# Reading a minibinder's interface with a bacterial nucleotidyltransferase domain

The binder covers a largely helical surface of a bacterial nucleotidyltransferase domain-containing protein, where oily and aromatic side chains mingle with charged ones. It is an 84-residue minibinder that starts with its second and third helices against that surface.

Target: MTSSEIKERIARYCAGKTEIAACCLFGSHAAGRNRPGSDLDVAFFLDASVPISSYNDFRFTVIAELGRITRLDVHPLIMNNAGELVLDQVFRKGTCLYQRDPEALRAFRSRRLPMIAEFSYYVAMMRSKLKQRYGDQAHG

Starting binder: MKESVREELEELKKMTEEIAKRLEEDPSGHPDVPTFLNMASQLIELIDIVIAADSPEAPDHLKDLVVIYNILDKKVMAYEKAQQ

Co-folded model of the target and the binder:
Amino acid sequence: MTSSEIKERIARYCAGKTEIAACCLFGSHAAGRNRPGSDLDVAFFLDASVPISSYNDFRFTVIAELGRITRLDVHPLIMNNAGELVLDQVFRKGTCLYQRDPEALRAFRSRRLPMIAEFSYYVAMMRSKLKQRYGDQAHG
Amino acid sequence: MKESVREELEELKKMTEEIAKRLEEDPSGHPDVPTFLNMASQLIELIDIVIAADSPEAPDHLKDLVVIYNILDKKVMAYEKAQQ
């Protein structure tokens, strides 16, 4: 199955599920560096009506259903509660395969991601400091 | 570290866990709730690293953690106020 066929099948799957507002491929498949049988890293932006309590059920359903459709091991990411590092990977290096409303990810990225970025800046500074003092023995 | 600093770190962790508990109990399903829960989880991890390090630098680390806590608390309070 070609990369194009995989992407088309993912997009059609997403179009059939009202819970999915957007879907992006990331990781090795998005970069075109996948090997036969490489895991499929797929990021989902879920509709606001989907409660967080259902996120695990959504993950399991997608693993099973997309796994059947693509014949690959599917690693779903839910963007709605994802961290800044993996979101940056999705936005900078990923390929968006489906958006029910073209503004769904743009609105998330432009209006809500700055909120994450402020917090993430201070967390990243703290992680770096702690690594320097307790987990990193190198001097420049 | 001094016991008083350890107590402050434990209290900051408890305060962060209380924010997370309120958010987990939020019935609204608002799309920002998962984001706030992830933020709380990251802060708890940092606090635990500082506690485990048990370093004389803990008071300086506590100051940094309080800054991060205040950012989270301000955003969650603004969210909760908007829901009234």
């Amino acid at each position: 199955m070609t990369s194009s066929e995989i992407k088309e099948r993912i997009a059609r799957y997403c179009a059939g599920k009202t819970e999915i507002a957007a879907c992006c491929l990331f990781g090795s498949h998005a970069a075109g560096r996948n090997r036969p049988g490489s895991d499929l890293d797929v990021a989902f932006f879920l509709d606001a009506s989907v409660p967080i309590s259902s996120y695990n059920d959504f993950r399991f359903t997608v693993i099973a259903e997309l796994g059947r459709i693509t014949r690959l091991d599917v690693h779903p990411l839910i963007m709605n509660n994802a961290g800044e590092l993996v979101l940056d990977q999705v936005f900078r290096k990923g390929t968006c395969l489906y958006q029910r409303d073209p503004e769904a990810l743009r609105a998330f990225r432009s209006r809500r991601l700055p909120m994450i970025a402020e917090f993430s800046y201070y967390v990243a500074m703290m992680r770096s400091k702690l690594k320097q003092r307790y987990g990193d023995q190198a001097h420049g | 570290m001094k016991e008083s600093v350890r107590e402050e770190l434990e209290e900051l962790k408890k305060m962060t866990e209380e924010i997370a508990k309120r958010l987990e109990e939020d019935p609204s399903g608002h799309p920002d709730v998962p984001t706030f829960l992830n933020m709380a989880s990251q802060l708890i991890e940092l606090i635990d690293i500082v506690i485990a390090a048990d370093s004389p630098e803990a008071p300086d680390h506590l100051k940094d953690l309080v800054v991060i806590y205040n950012i989270l608390d301000k955003k969650v309070m603004a969210y909760e106020k908007a829901q009234q």

All structures and binding effects here are computed predictions, not measurements. Each variant makes substitutions in the binder, starting from the running best.

## 1. F36Y

Binder Phe36, in helix 2, packs against target Met115. F36Y is modeled here, and it appears to leave binding essentially unaffected. Tyr36 only grazes Met115, while binder Lys75 gains a hydrogen bond to that residue's backbone, so the changes may offset each other. The starting design remains the running best.

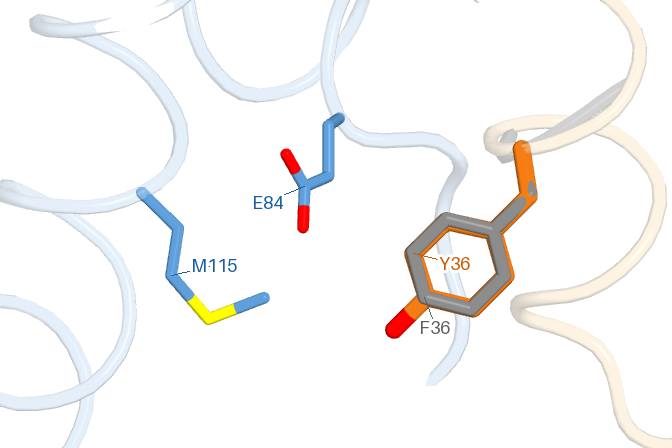
F36Y near target Glu84 and Met115, with the old side chain gray, the new one orange and target residues blue. In every panel, a dashed line is a polar contact in that particular model; the text follows the consensus of the predictions, so the two can differ.

## 2. T35V, D64E, I68M

Binder Thr35 brushes target Arg112 and Met115. In helix 3, Asp64 meets target Met126 and forms a salt bridge with Lys129, while Ile68 nestles among target Phe119, Tyr122, Val123 and Met126.

After these substitutions, the binder is predicted to lose affinity relative to the running best. No reliable pose emerges. Flexible methionine may fit the hydrophobic patch less well than branched isoleucine, though any of the three could be responsible.

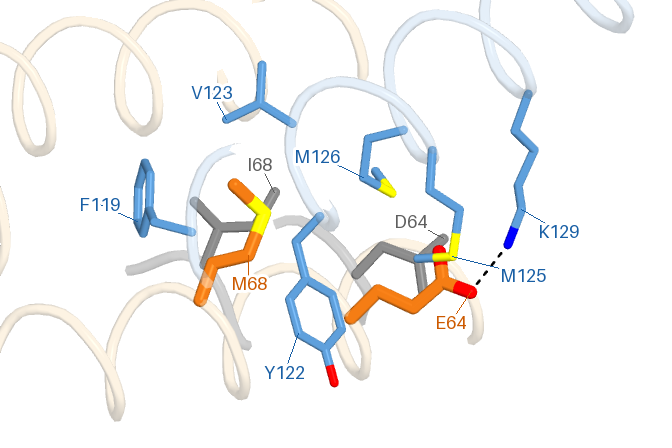
I68M and D64E with target Phe119, Tyr122, Val123, Met126 and Lys129.

## 3. P31E, N38K, H61D

Binder Pro31, in the loop before helix 2, grazes target Asn80 and Arg112, and Asn38 has no steady partner. His61, in helix 3, packs against target Met126, Leu130 and Tyr134, hydrogen-bonding to the last.

With this trio, predicted binding comes out about equal to the running best, which stays. Glu31 and Lys38 make no lasting contact. Asp61 loses Leu130 but keeps the hydrogen bond and adds salt bridges to target Lys129 and Arg133, plausibly trading packing for charge pairing.

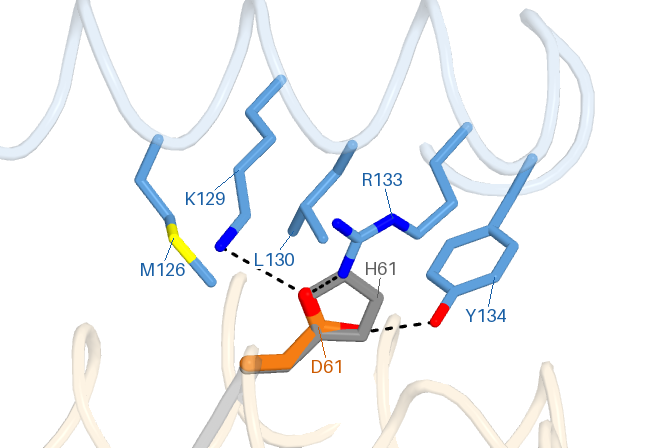
H61D with target Met126, Lys129, Leu130, Arg133 and Tyr134.

## 4. P34K, S55G, E57K, L65K

Binder Pro34 skims target Asn81. Ser55 and Glu57 hydrogen-bond to target Tyr134, Glu57 also pairs with Arg133, and Leu65 rests on target Met126.

Modeled together, these substitutions appear to impair binding severely, leaving no trustworthy pose. Lys57 may repel the target's arginine, and Lys65 puts a charge where hydrophobic packing was, but neither effect is isolated.

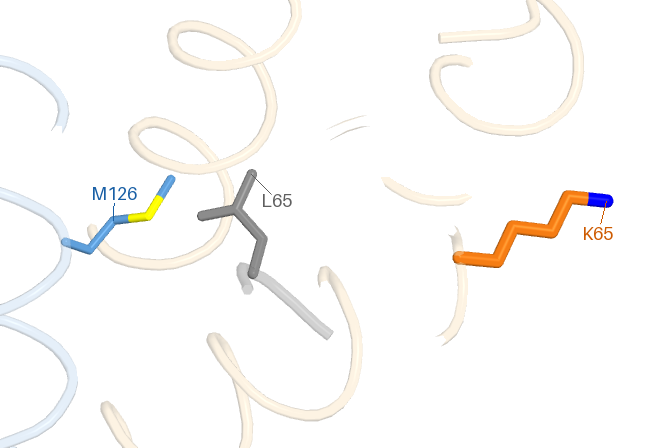
L65K beside target Met126.

## 5. E8K, G29F, T35I, D73N

Binder Glu8 in helix 1, Gly29 in the loop and Asp73 in helix 3 have no steady target contacts. Thr35 lightly touches target Arg112 and Met115.

After these substitutions, the binder shows a predicted gain in affinity and becomes the running best. Ile35 packs against target Arg112, Met115 and Ile116, and Phe29 brushes Ala48 and Pro51. Lys8 and Asn73 stay uninvolved. Added hydrophobic contact is a likely reason, though the four share the credit.

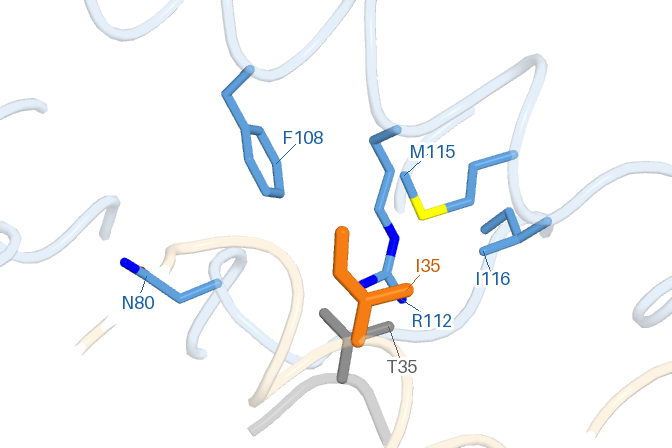
T35I with target Phe108, Arg112, Met115 and Ile116.

## 6. P31L, N38V, K74R

In the running best, binder Pro31 and Lys74 lack steady partners, while Asn38 packs against target Asn81 and hydrogen-bonds to its backbone.

With these substitutions, predicted binding comes out stronger, and all three carry forward. Leu31 packs against target Phe45 and Phe108, and its backbone hydrogen-bonds to Arg112. Val38 keeps the Asn81 packing without the hydrogen bond, and Arg74 finds no partner.

Binder Pro34 and Leu37 now reach target Tyr55 and Ile52, respectively, while Ile35 loses Met115 and Met39 loses Ile116. Leucine's fit against aromatic rings may help, but it is not tested alone.

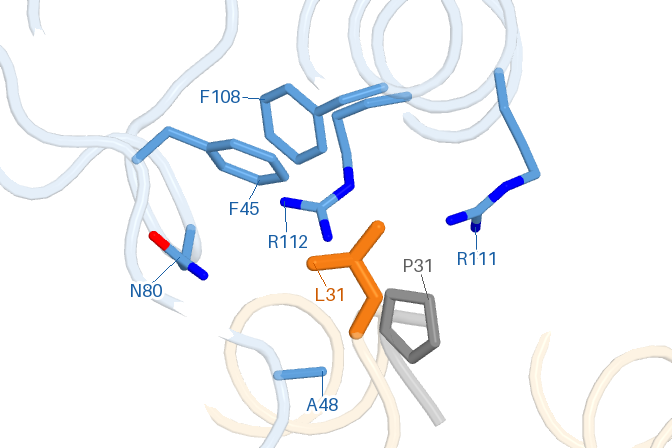
P31L with target Phe45, Ala48, Phe108 and Arg112.

## 7. A52N

Binder Ala52, late in helix 2, has no steady target contact. A52N is modeled to impair binding and is set aside. Asn52 finds no partner either. Farther away, binder Asp32 gains target Arg111, while Pro34 and Leu37 lose target Tyr55 and Ile52. Local contacts offer no explanation, though asparagine suits helices less well than alanine.

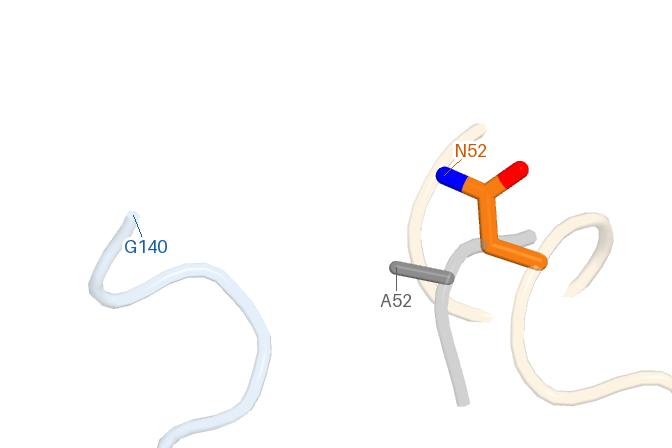
A52N near target Gly140.

## 8. H30F, Q42Y, E45D, H61A

Binder His30 has no regular partner, and Gln42 grazes target Phe119, Val123 and Arg127. Glu45 forms a salt bridge with Arg127, and His61 contacts target Met126, Leu130 and Tyr134.

After these substitutions, the binder shows a large predicted loss in affinity, with no dependable pose. Alanine cannot supply the side-chain hydrogen bond that histidine and aspartate both make at position 61, and the shorter Asp45 may struggle to reach its partner.

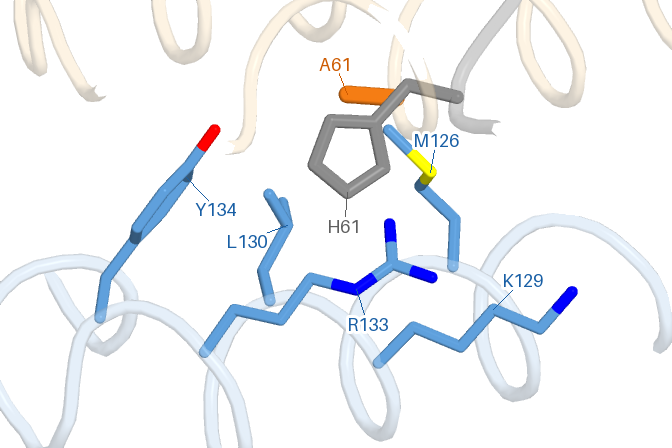
H61A with target Met126, Leu130 and Tyr134.

## 9. E45A

Binder Glu45, in helix 2, pairs with target Arg127. With E45A, predicted binding comes out weaker than for the running best. Ala45 makes no steady contact, and the binder also loses the Asp32 salt bridge to target Arg112 and Ile35's packing on target Asn81. This lone substitution suggests that the Arg127 pairing is worth keeping.

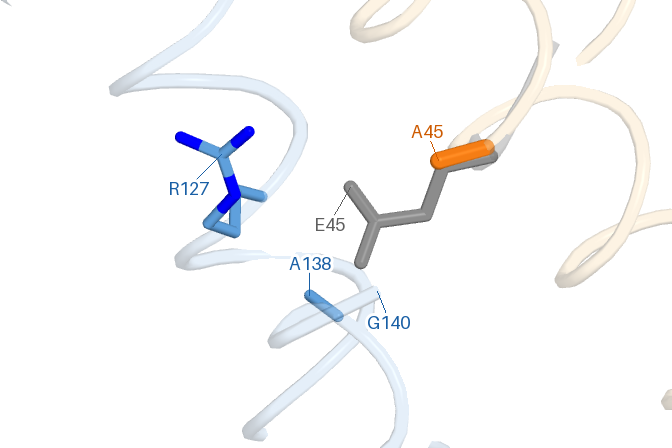
E45A near target Arg127.

## 10. P34M

Binder Pro34, early in helix 2, packs against target Ile52 and Tyr55. In the model, P34M appears to impair binding greatly. The pose shifts and Met34 has no lasting contact. Binder Leu31 loses target Phe45, and Asp32 loses target Arg112 and Met115. Proline's compact, rigid ring probably helps position this whole end of the binder.

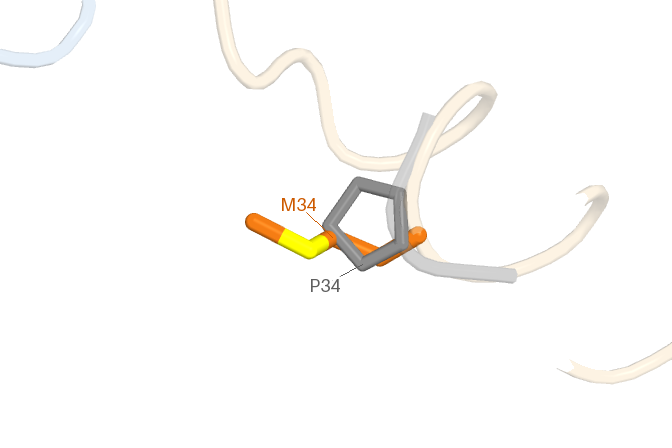
Close-up of P34M.

## 11. L37S, L46A, A52Y, H61V

Binder Leu37 contacts target Ile52, and Leu46 sits against target Val123, Met126, Arg127 and Leu130. Ala52 has no steady partner, while His61 packs nearby and hydrogen-bonds to target Tyr134.

After these substitutions, the binder shows a steep predicted drop in affinity and no credible pose. Shrinking two leucines and removing a hydrogen-bonding side chain could weaken several sites at once.

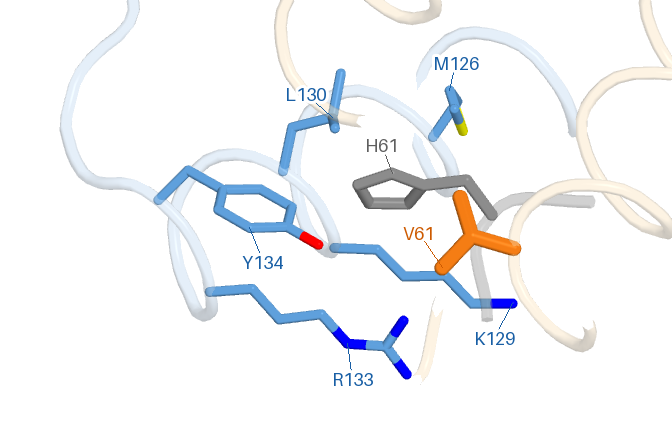
H61V with target Met126, Leu130 and Tyr134.

## 12. F29W

Binder Phe29 rests against target Pro51. With F29W, predicted binding comes out weaker than for the running best. Trp29 makes no steady contact, and binder Asp32, Pro34 and Ile35 lose target Arg112, Tyr55 and Asn81, respectively. The larger ring may fit poorly and unsettle the loop.

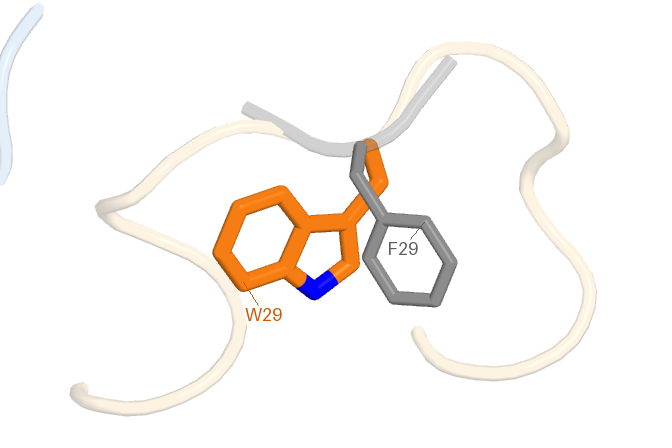
Close-up of F29W.

## 13. P27K

Binder Pro27, in the same loop, has no steady target contact. P27K is modeled to enhance binding substantially, giving a new running best.

Lys27 has no partner either. Binder Phe29 now packs on target Ser49 and Leu31 on target Ala48, while Leu37 loses target Ile52 and Lys75 loses its salt bridge to target Glu118. These changes do not readily explain so large an effect. Removing proline may let the loop settle better.

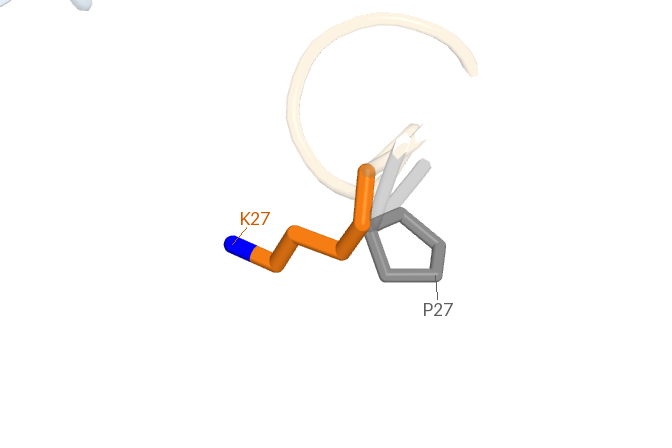
Close-up of P27K.

## 14. P34G, E57Q, V67S, I68T

Binder Pro34 now contacts target Ile52 and Asn81, and Glu57 engages target Arg133 and Tyr134. Val67 and Ile68 both pack on target Tyr122, with Ile68 also reaching Phe119, Val123 and Met126.

After these substitutions, the binder shows a major predicted loss in affinity, and its pose is uncertain. A floppier helix start, a missing charge and polar side chains on an oily patch could all contribute.

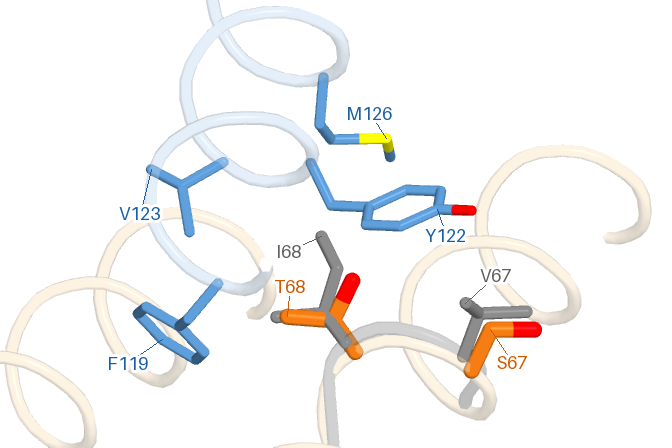
I68T and V67S with target Phe119, Tyr122, Val123 and Met126.

## 15. F29T, F36W, M39W, V67F

Binder Phe29, Phe36, Met39 and Val67 pack against target Ser49, Met115, Phe119 and Tyr122, respectively. With these substitutions, predicted binding comes out far weaker.

Thr29 loses contact, but the three larger rings keep their partners, and Trp39 adds Met115 and a hydrogen bond to target Glu84. Binder Lys75 regains its salt bridge, whereas Leu31 loses its backbone hydrogen bond, Ile35 loses target Asn81 and Leu72 loses target Phe119. The added bulk may displace neighbors, or the missing Phe29 ring may matter.

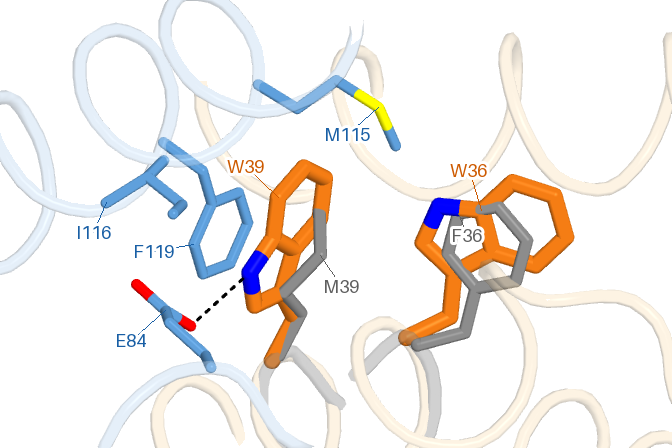
M39W and F36W with target Glu84, Met115, Ile116 and Phe119.

## 16. L31A, F36L, E57V, R74Y

Binder Leu31 packs on target Phe45 and Ala48 and hydrogen-bonds through its backbone to Arg112. Phe36 contacts target Met115, Glu57 engages target Arg133 and Tyr134, and Arg74 skims target Glu118.

In the model, this combination appears to impair binding sharply. Ala31 only brushes target Asn80 and Arg112, and Leu36 and Tyr74 have no steady partners. Val57 touches Arg133 but forms no salt bridge or hydrogen bond. Losses at both ends of the interface probably add up.

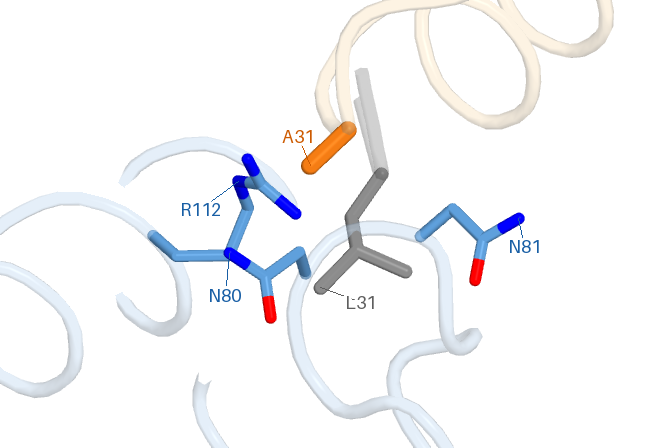
L31A with target Asn80, Asn81 and Arg112.

## What this target wants

The overall best is variant 13, carrying E8K, P27K, G29F, P31L, T35I, N38V, D73N and K74R. It is predicted to bind far better than the starting design, with a confidently modeled interface.

Final binder: MKESVREKLEELKKMTEEIAKRLEEDKSFHLDVPIFLVMASQLIELIDIVIAADSPEAPDHLKDLVVIYNILNRKVMAYEKAQQ

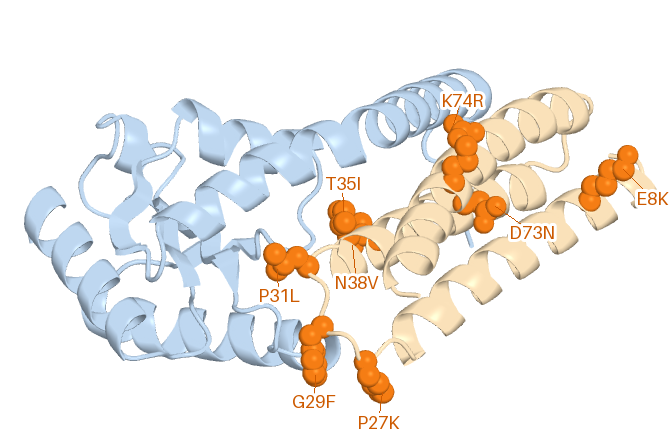
The final complex, with the target pale blue, the binder pale orange and side chains that differ from the start as orange spheres.

The predictions favor a hydrophobic center, with binder Met39, Leu46, Val67, Ile68 and Ile71 covering target Phe119, Tyr122, Val123 and Met126. Around it, they favor acidic side chains facing the target's positive charges: binder Asp32 with Arg111 and Arg112, Glu45 with Arg127, Glu57 with Arg133, and Asp64 with Lys129. Binder position 61 appears to suit a hydrogen-bonding partner for target Tyr134, either histidine or aspartate.

Around the start of helix 2, the predictions favor hydrophobic Phe29, Leu31 and Ile35, a proline at 34, and lysine over proline at 27. Single substitutions argue against Trp29, Met34, Ala45 and Asn52. Combined ones suggest, less firmly, avoiding small or polar replacements in the center and several bulky rings added at once.